User: The target is an MmcQ/YjbR family DNA-binding protein from Alphaproteobacteria.

Target sequence: MTRTDLIALYEAAIAASGKYPRKGKANPYTSANGHMFSQINKDDQLGIRLPKARQQDLLDSHGAGPFKSYGATMRDYVCLTEEMLGDPALITALLDEGFAFVSAMPPGGKK

Starting minibinder: SNKDYVAEMKIKLEEAKELVALEKDPVKKKELEKALKALEKLGEKEKKMTKKTLVRLFSKRFDSLKKITTDKYVLEAVEAMEFILRDSQ

Predicted structure:
Amino acid sequence: MTRTDLIALYEAAIAASGKYPRKGKANPYTSANGHMFSQINKDDQLGIRLPKARQQDLLDSHGAGPFKSYGATMRDYVCLTEEMLGDPALITALLDEGFAFVSAMPPGGKK
Amino acid sequence: SNKDYVAEMKIKLEEAKELVALEKDPVKKKELEKALKALEKLGEKEKKMTKKTLVRLFSKRFDSLKKITTDKYVLEAVEAMEFILRDSQ
């Protein structure tokens, strides 16, 4: 899958939810409540920030492991597999879960 | 390590530099280029600093950029850098 195809898939999944805008230009991401909850890295992988129980569930069900950027593991992120990316409804569902996860956190940002 | 954070931010920084190159206000453009250059130089010194100090200095540069620009995509690139810096392990 090319980066252009991945971005198109990501944007379509975001639009299907309609709850949060896609941010960024060349490096797309989503945020809510002052927290990022999804992003596309330089290696053309989609990461979604999810609760620990869901991280374990997706590791068990799909082999989806941690999400990294230049060797740094991003806290709470699951790296979606190619199999998962073949299921647009799953992508939207996981984005909505990430949105809910960060929306329940204390607001991010200054003070 | 600090090099992992700086490498990820370098990608976002390059996006910000490209967007600033399109800025039409020459005074604002010069200010933004100066601020981005300061961020780049800070990243080159990462091995000489603790993570706590690096986070503090990057945050100062991010705040400076936000005061200069209203460009949506430049602000979003800065926001992404802030999130990555905060949320990396």

Reply: Every structure and binding outcome here comes from computation rather than experiment.

User: What do the swaps E76N and E79D do to the binder's affinity for the target?

Reply: They lower predicted affinity sharply. In helix 4 of the parent, E76 hydrogen-bonds to the target's G24 backbone, while E79 forms a salt bridge with target K23 and a hydrogen bond with Y29. Shorter side chains may fail to reach, but the variant has no reliable pose to show this. The starting design remains the parent.

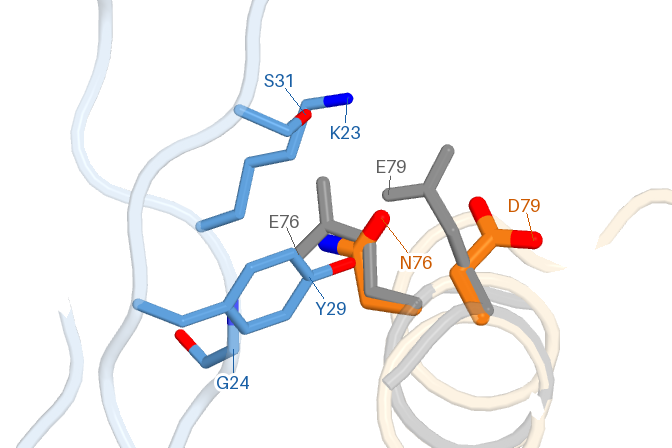
E79D and E76N laid onto the parent's pose near target K23, G24, Y29 and S31, with old side chains gray, new ones orange and target residues blue. In every panel, a dashed line is a polar contact in that particular model; only those that persist from model to model count as bonds in the text.

User: Do A7E and F83T make a better or a worse binder?

Reply: A worse one, by prediction, so the parent stays. Binder F83 lies against target Y29, S31, G34, H35 and M36, whereas threonine reaches only H35 and M36. The new E7 rests on target Y70, and other contacts shift. Losing the broad aromatic ring is a plausible cause, though neither swap is isolated.

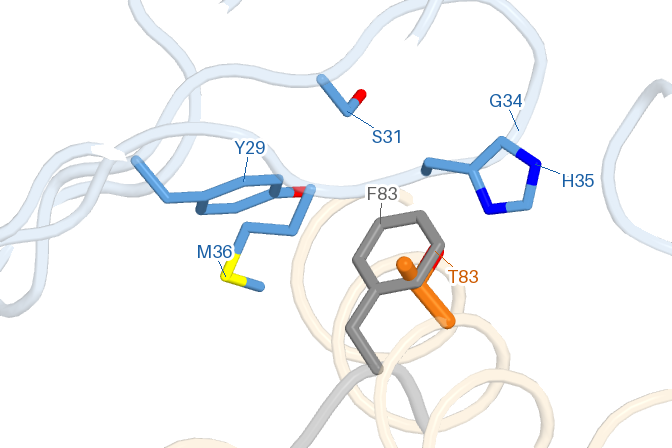
F83T with target Y29, S31, G34, H35 and M36.

User: Do E76K and D87A make this a weaker binder?

Reply: Yes, it is predicted to be far weaker. The parent's D87 forms a salt bridge with target R49, which alanine cannot do, and E76K would bring a positive charge near target K23. Either could hurt, but the variant cannot be placed with confidence.

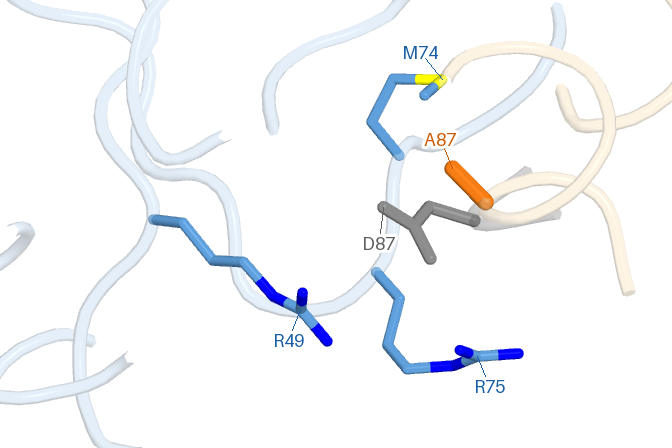
D87A laid onto the parent's pose near target R49, M74 and R75.

User: What do E76A and S88A do to affinity?

Reply: They greatly lower the computed affinity. Binder S88 only grazes target A72 through R75, while E76 sits against target K23 and Y29 and hydrogen-bonds to G24. That makes the lost glutamate the likelier cause, although no dependable pose supports the inference.

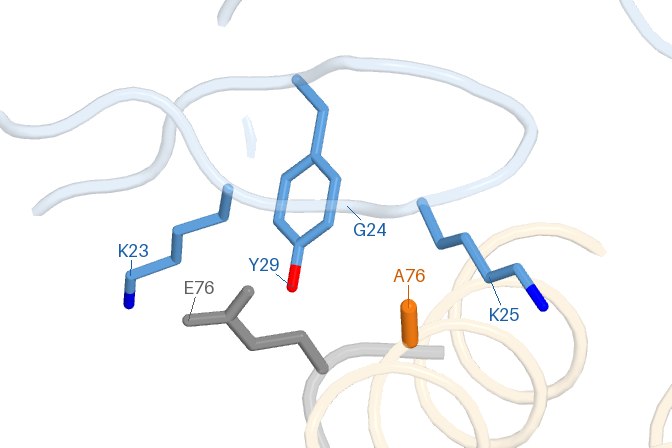
E76A with target K23, G24, K25 and Y29.

User: Is the binder better or worse with E79W alone?

Reply: Far worse in the predictions. Tryptophan cannot reproduce the salt bridge from binder E79 to target K23, and it may fit poorly beside target Y29. The variant's pose is uncertain, but this single swap shows that position 79 matters in its own right.

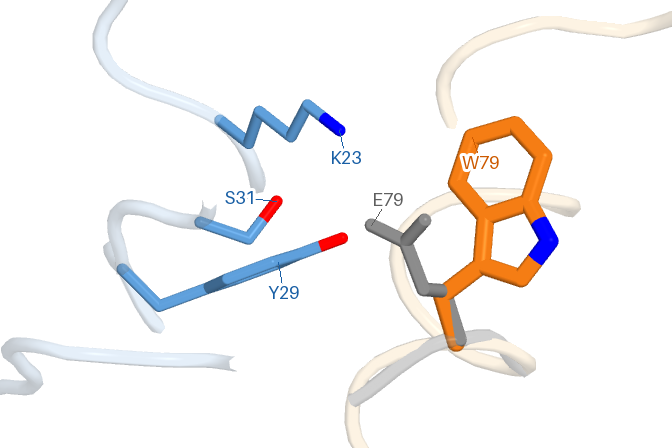
E79W laid onto the parent's pose near target K23, Y29 and S31.

User: Do I11M and D63E weaken binding?

Reply: No, predicted binding is about the same. Binder I11, in a loop, touches target K42 and Y70, and methionine keeps only Y70. Position 63, in the binder's helix 3, has no lasting contact with the target before or after. The parent is retained.

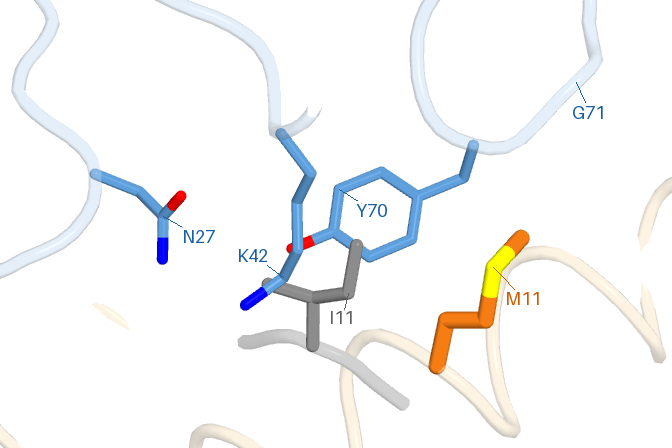
I11M with target N27, K42, Y70 and G71.

User: What happens to affinity with I11E and D63E?

Reply: Nothing meaningful; modelled affinity holds steady. Binder E11 keeps isoleucine's contacts with target K42 and Y70 and adds a salt bridge to K42. Such a pair may gain little if both charges are already well served by water. Neither swap is kept.

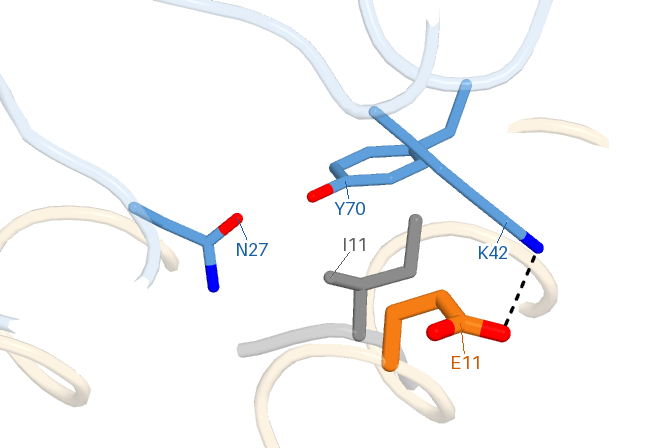
I11E with target N27, K42 and Y70.

User: Does E79V give a better or a worse binder?

Reply: A much worse one, as computed. Valine offers neither glutamate's charge for target K23 nor its hydrogen bond to Y29, and no trustworthy pose emerges. Since both a small and a large hydrophobic residue fail here, the missing carboxylate seems a better explanation than bulk.

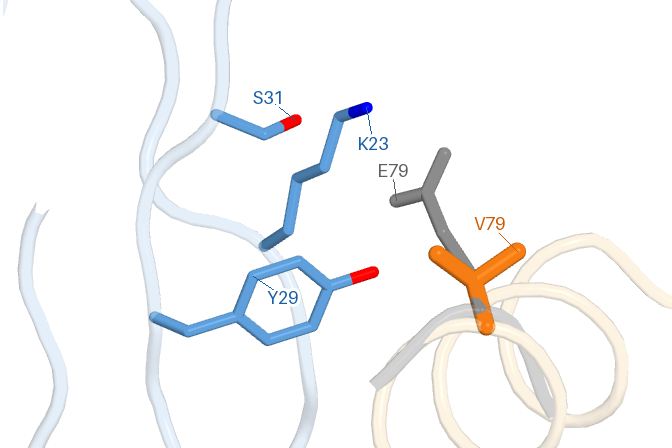
E79V laid onto the parent's pose near target K23, Y29 and S31.

User: Do E8F and D71N make the binder weaker?

Reply: No, it is predicted to be stronger, and this variant becomes the parent. Binder E8 touches target S69 and Y70, while F8 touches just Y70, perhaps benefiting from aromatic packing. Binder position 71 makes no stable contact either way. Elsewhere, binder E15 loses its hold on target A26, and binder K51 nears the like-charged target R75. The contacts do not clearly explain the gain, and neither swap can take sole credit.

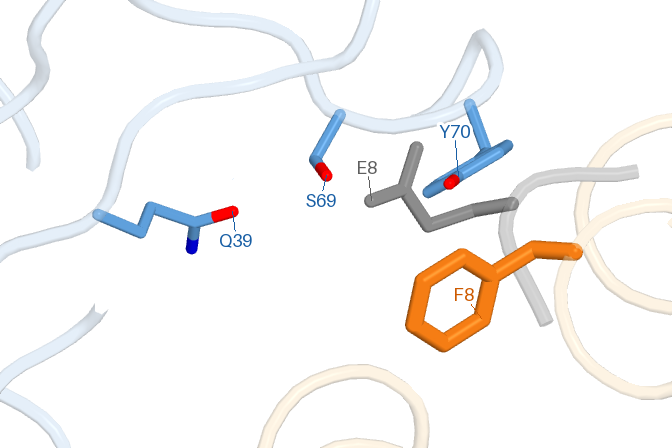
E8F with target Q39, S69 and Y70.

User: What does K12I do to the new parent's affinity?

Reply: It lowers the expected affinity and is dropped. Binder K12 only brushes target N27, and isoleucine has no persistent contact. Binder I84 gains contact with target S69, and binder K51 is no longer close to target R75, neither of which accounts for the loss.

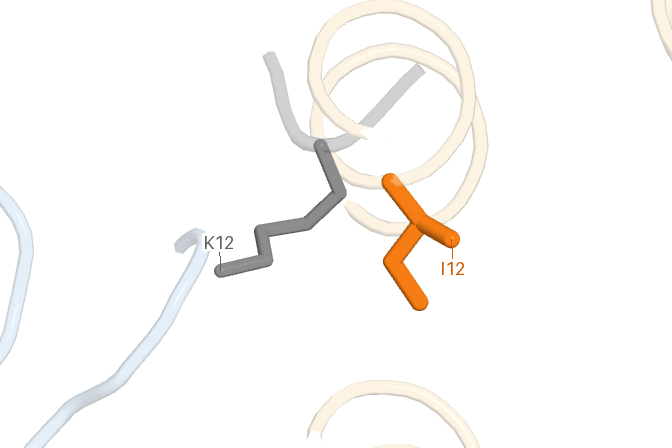
K12I, with the parent laid onto the variant's pose and no target residue close enough to draw.

User: Is S88L a change for better or worse?

Reply: Much worse, according to the prediction. Serine lightly touches target A72, T73, M74 and R75, whereas leucine settles against A72. A bulky hydrophobic group may be awkward between binder D87 and Q89, which both hydrogen-bond to this target loop's backbone, but those bonds persist and the cause is unclear.

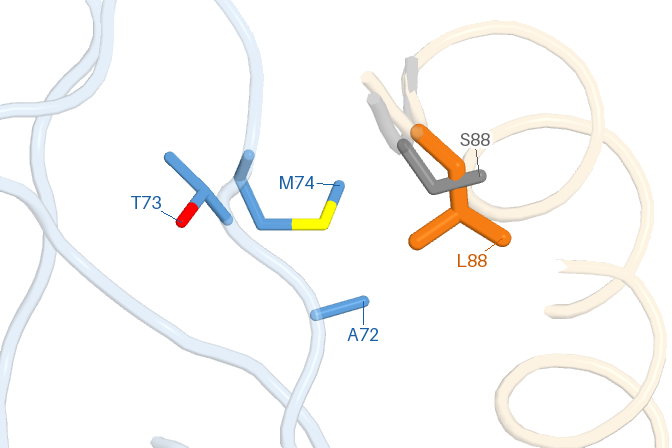
S88L with target A72, T73 and M74.

User: Does A7P weaken the binder?

Reply: No, predicted binding is far stronger, and this variant is the new parent. Neither alanine nor proline makes steady contact here, but the neighbours rearrange. Binder M9 replaces F8 against target Y70, and binder E15 regains its packing on target A26 and its hydrogen bond to that backbone. Proline restricts backbone motion, so it may hold the loop in a shape that suits the target.

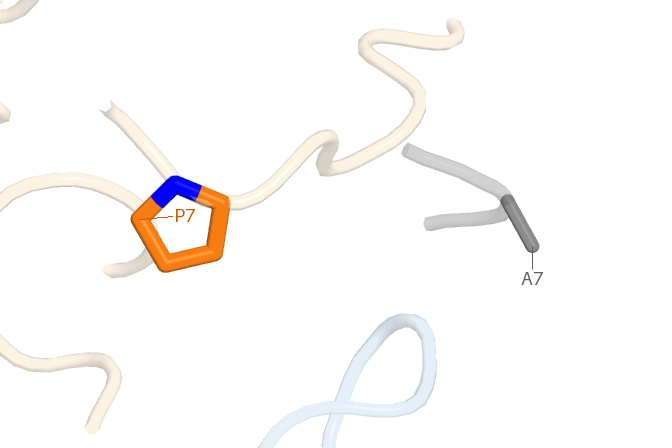
A7P, with the previous parent laid onto the variant's pose and no target residue close enough to draw.

User: How do M9L and D87W affect affinity?

Reply: They cut predicted affinity steeply. The parent's M9 lies against target Y70 and A72, while its D87 pairs with target R49 and shares a backbone hydrogen bond with R75. Tryptophan removes the charge and adds bulk, a likely penalty, but without a credible pose or separate swaps M9L cannot be cleared.

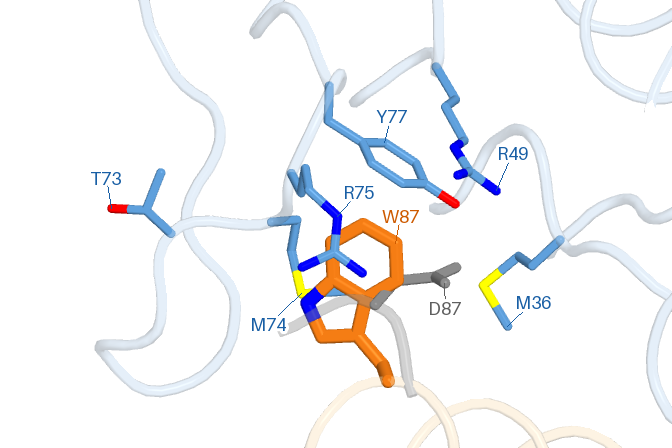
D87W with target M36, R49, T73, M74, R75 and Y77.

User: Does G43V make a better or a worse binder?

Reply: A worse one, as modelled. Position 43, in the binder's helix 2, has no regular target contact with either residue. Yet binder F8 takes M9's place on target Y70, and binder E15 lets go of target A26. The added side chain may disturb the binder's own packing and shift the loop indirectly.

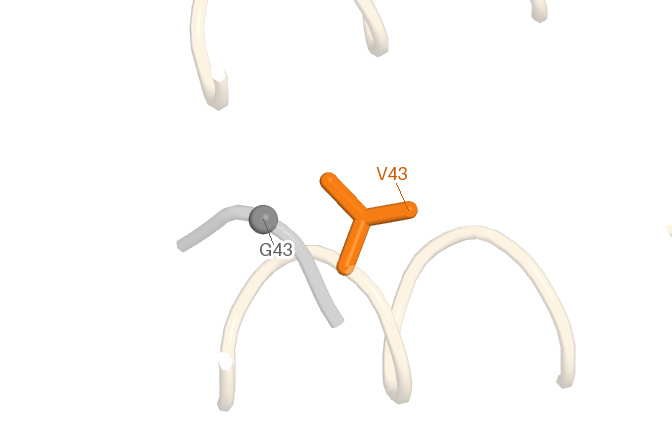
G43V, with no target residue close enough to draw.

User: Is binding weaker with I11L and K12I?

Reply: Yes, weaker in the predictions. In the parent, I11 has no consistent contact and K12 just skims target Y70. Both new side chains meet Y70, as does binder F8, while binder M9 and M81 lose it. Which residues meet this tyrosine may matter more than how much hydrophobic surface surrounds it.

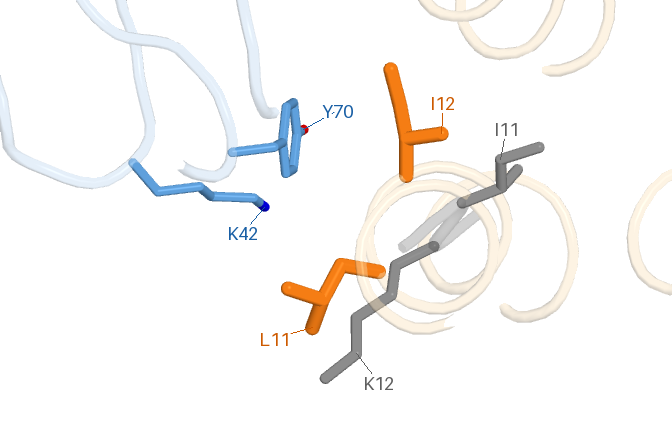
K12I and I11L with target K42 and Y70.

User: What do E15H and E76D do to affinity?

Reply: They lower computed affinity by a wide margin. Binder E15 hydrogen-bonds to target N27 and the A26 backbone, while histidine hardly reaches N27. D76 keeps glutamate's hydrogen bonds to target G24 and Y29, and binder M9 loses target Y70. The contacts point toward E15H, though the shorter acid at 76 may also contribute.

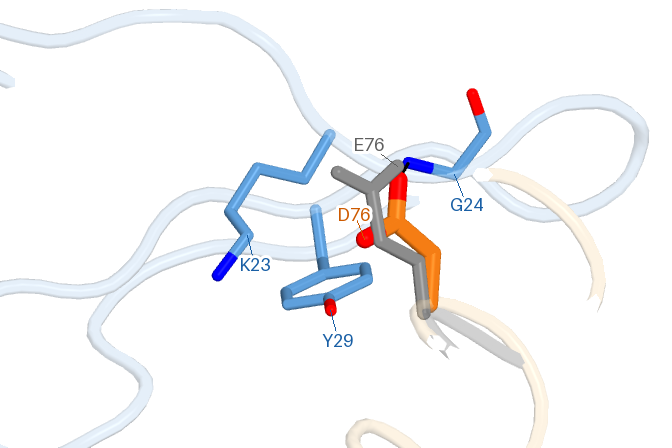
E76D with target K23, G24 and Y29.

User: With P7 in the parent, does K12I alone make the binder better or worse?

Reply: Far worse, by prediction, so the parent stands. Lysine's glancing touch on target Y70 becomes firmer packing by isoleucine, joined by binder I11, while binder M9 is displaced. Binder E15 trades its contacts with target A26 for a salt bridge to K42. K12I hurts in both parents, suggesting that lysine supports the loop's arrangement despite making little contact itself.

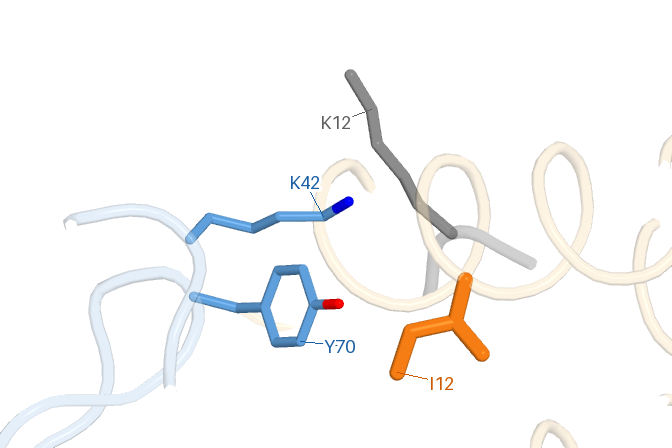
K12I with target K42 and Y70.

User: Which design is best overall?

Reply: The one carrying A7P, E8F and D71N. It is predicted to bind far better than the start, and its interface is modelled with confidence.

Final sequence: SNKDYVPFMKIKLEEAKELVALEKDPVKKKELEKALKALEKLGEKEKKMTKKTLVRLFSKRFDSLKKITTNKYVLEAVEAMEFILRDSQ

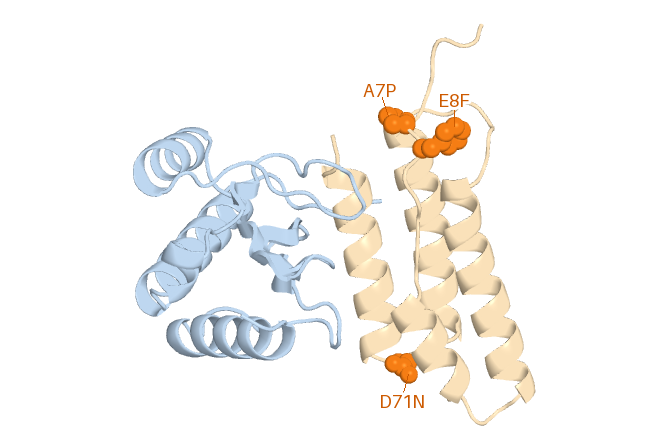
The whole final complex, with the target pale blue, the binder pale orange and the side chains changed by A7P, E8F and D71N as orange spheres.

User: What does this target want from a binder?

Reply: The predictions favor a helix 4 that combines acidic and hydrophobic side chains. The clearest case is binder E79, facing target K23 and Y29. Paired swaps also support keeping glutamate at 76 beside target G24, aspartate at 87 for target R49, and an aromatic ring at 83 across target Y29, H35 and M36. Binder Y73, A80, M81 and I84 add packing, R86 and Q89 add hydrogen bonds, and E14 pairs with target K42, though no variant tests them.

Near the binder's N terminus, the predictions favor proline at 7, in a design already carrying F8 and N71, with M9 against target Y70 and E15 hydrogen-bonding to target A26 and N27. Binder position 11 tolerates methionine or glutamate in the starting design.

They argue against removing the helix 4 acids, and against isoleucine at 12, valine at 43 or leucine at 88, where the original lysine, glycine and serine fare better despite little or no contact with the target.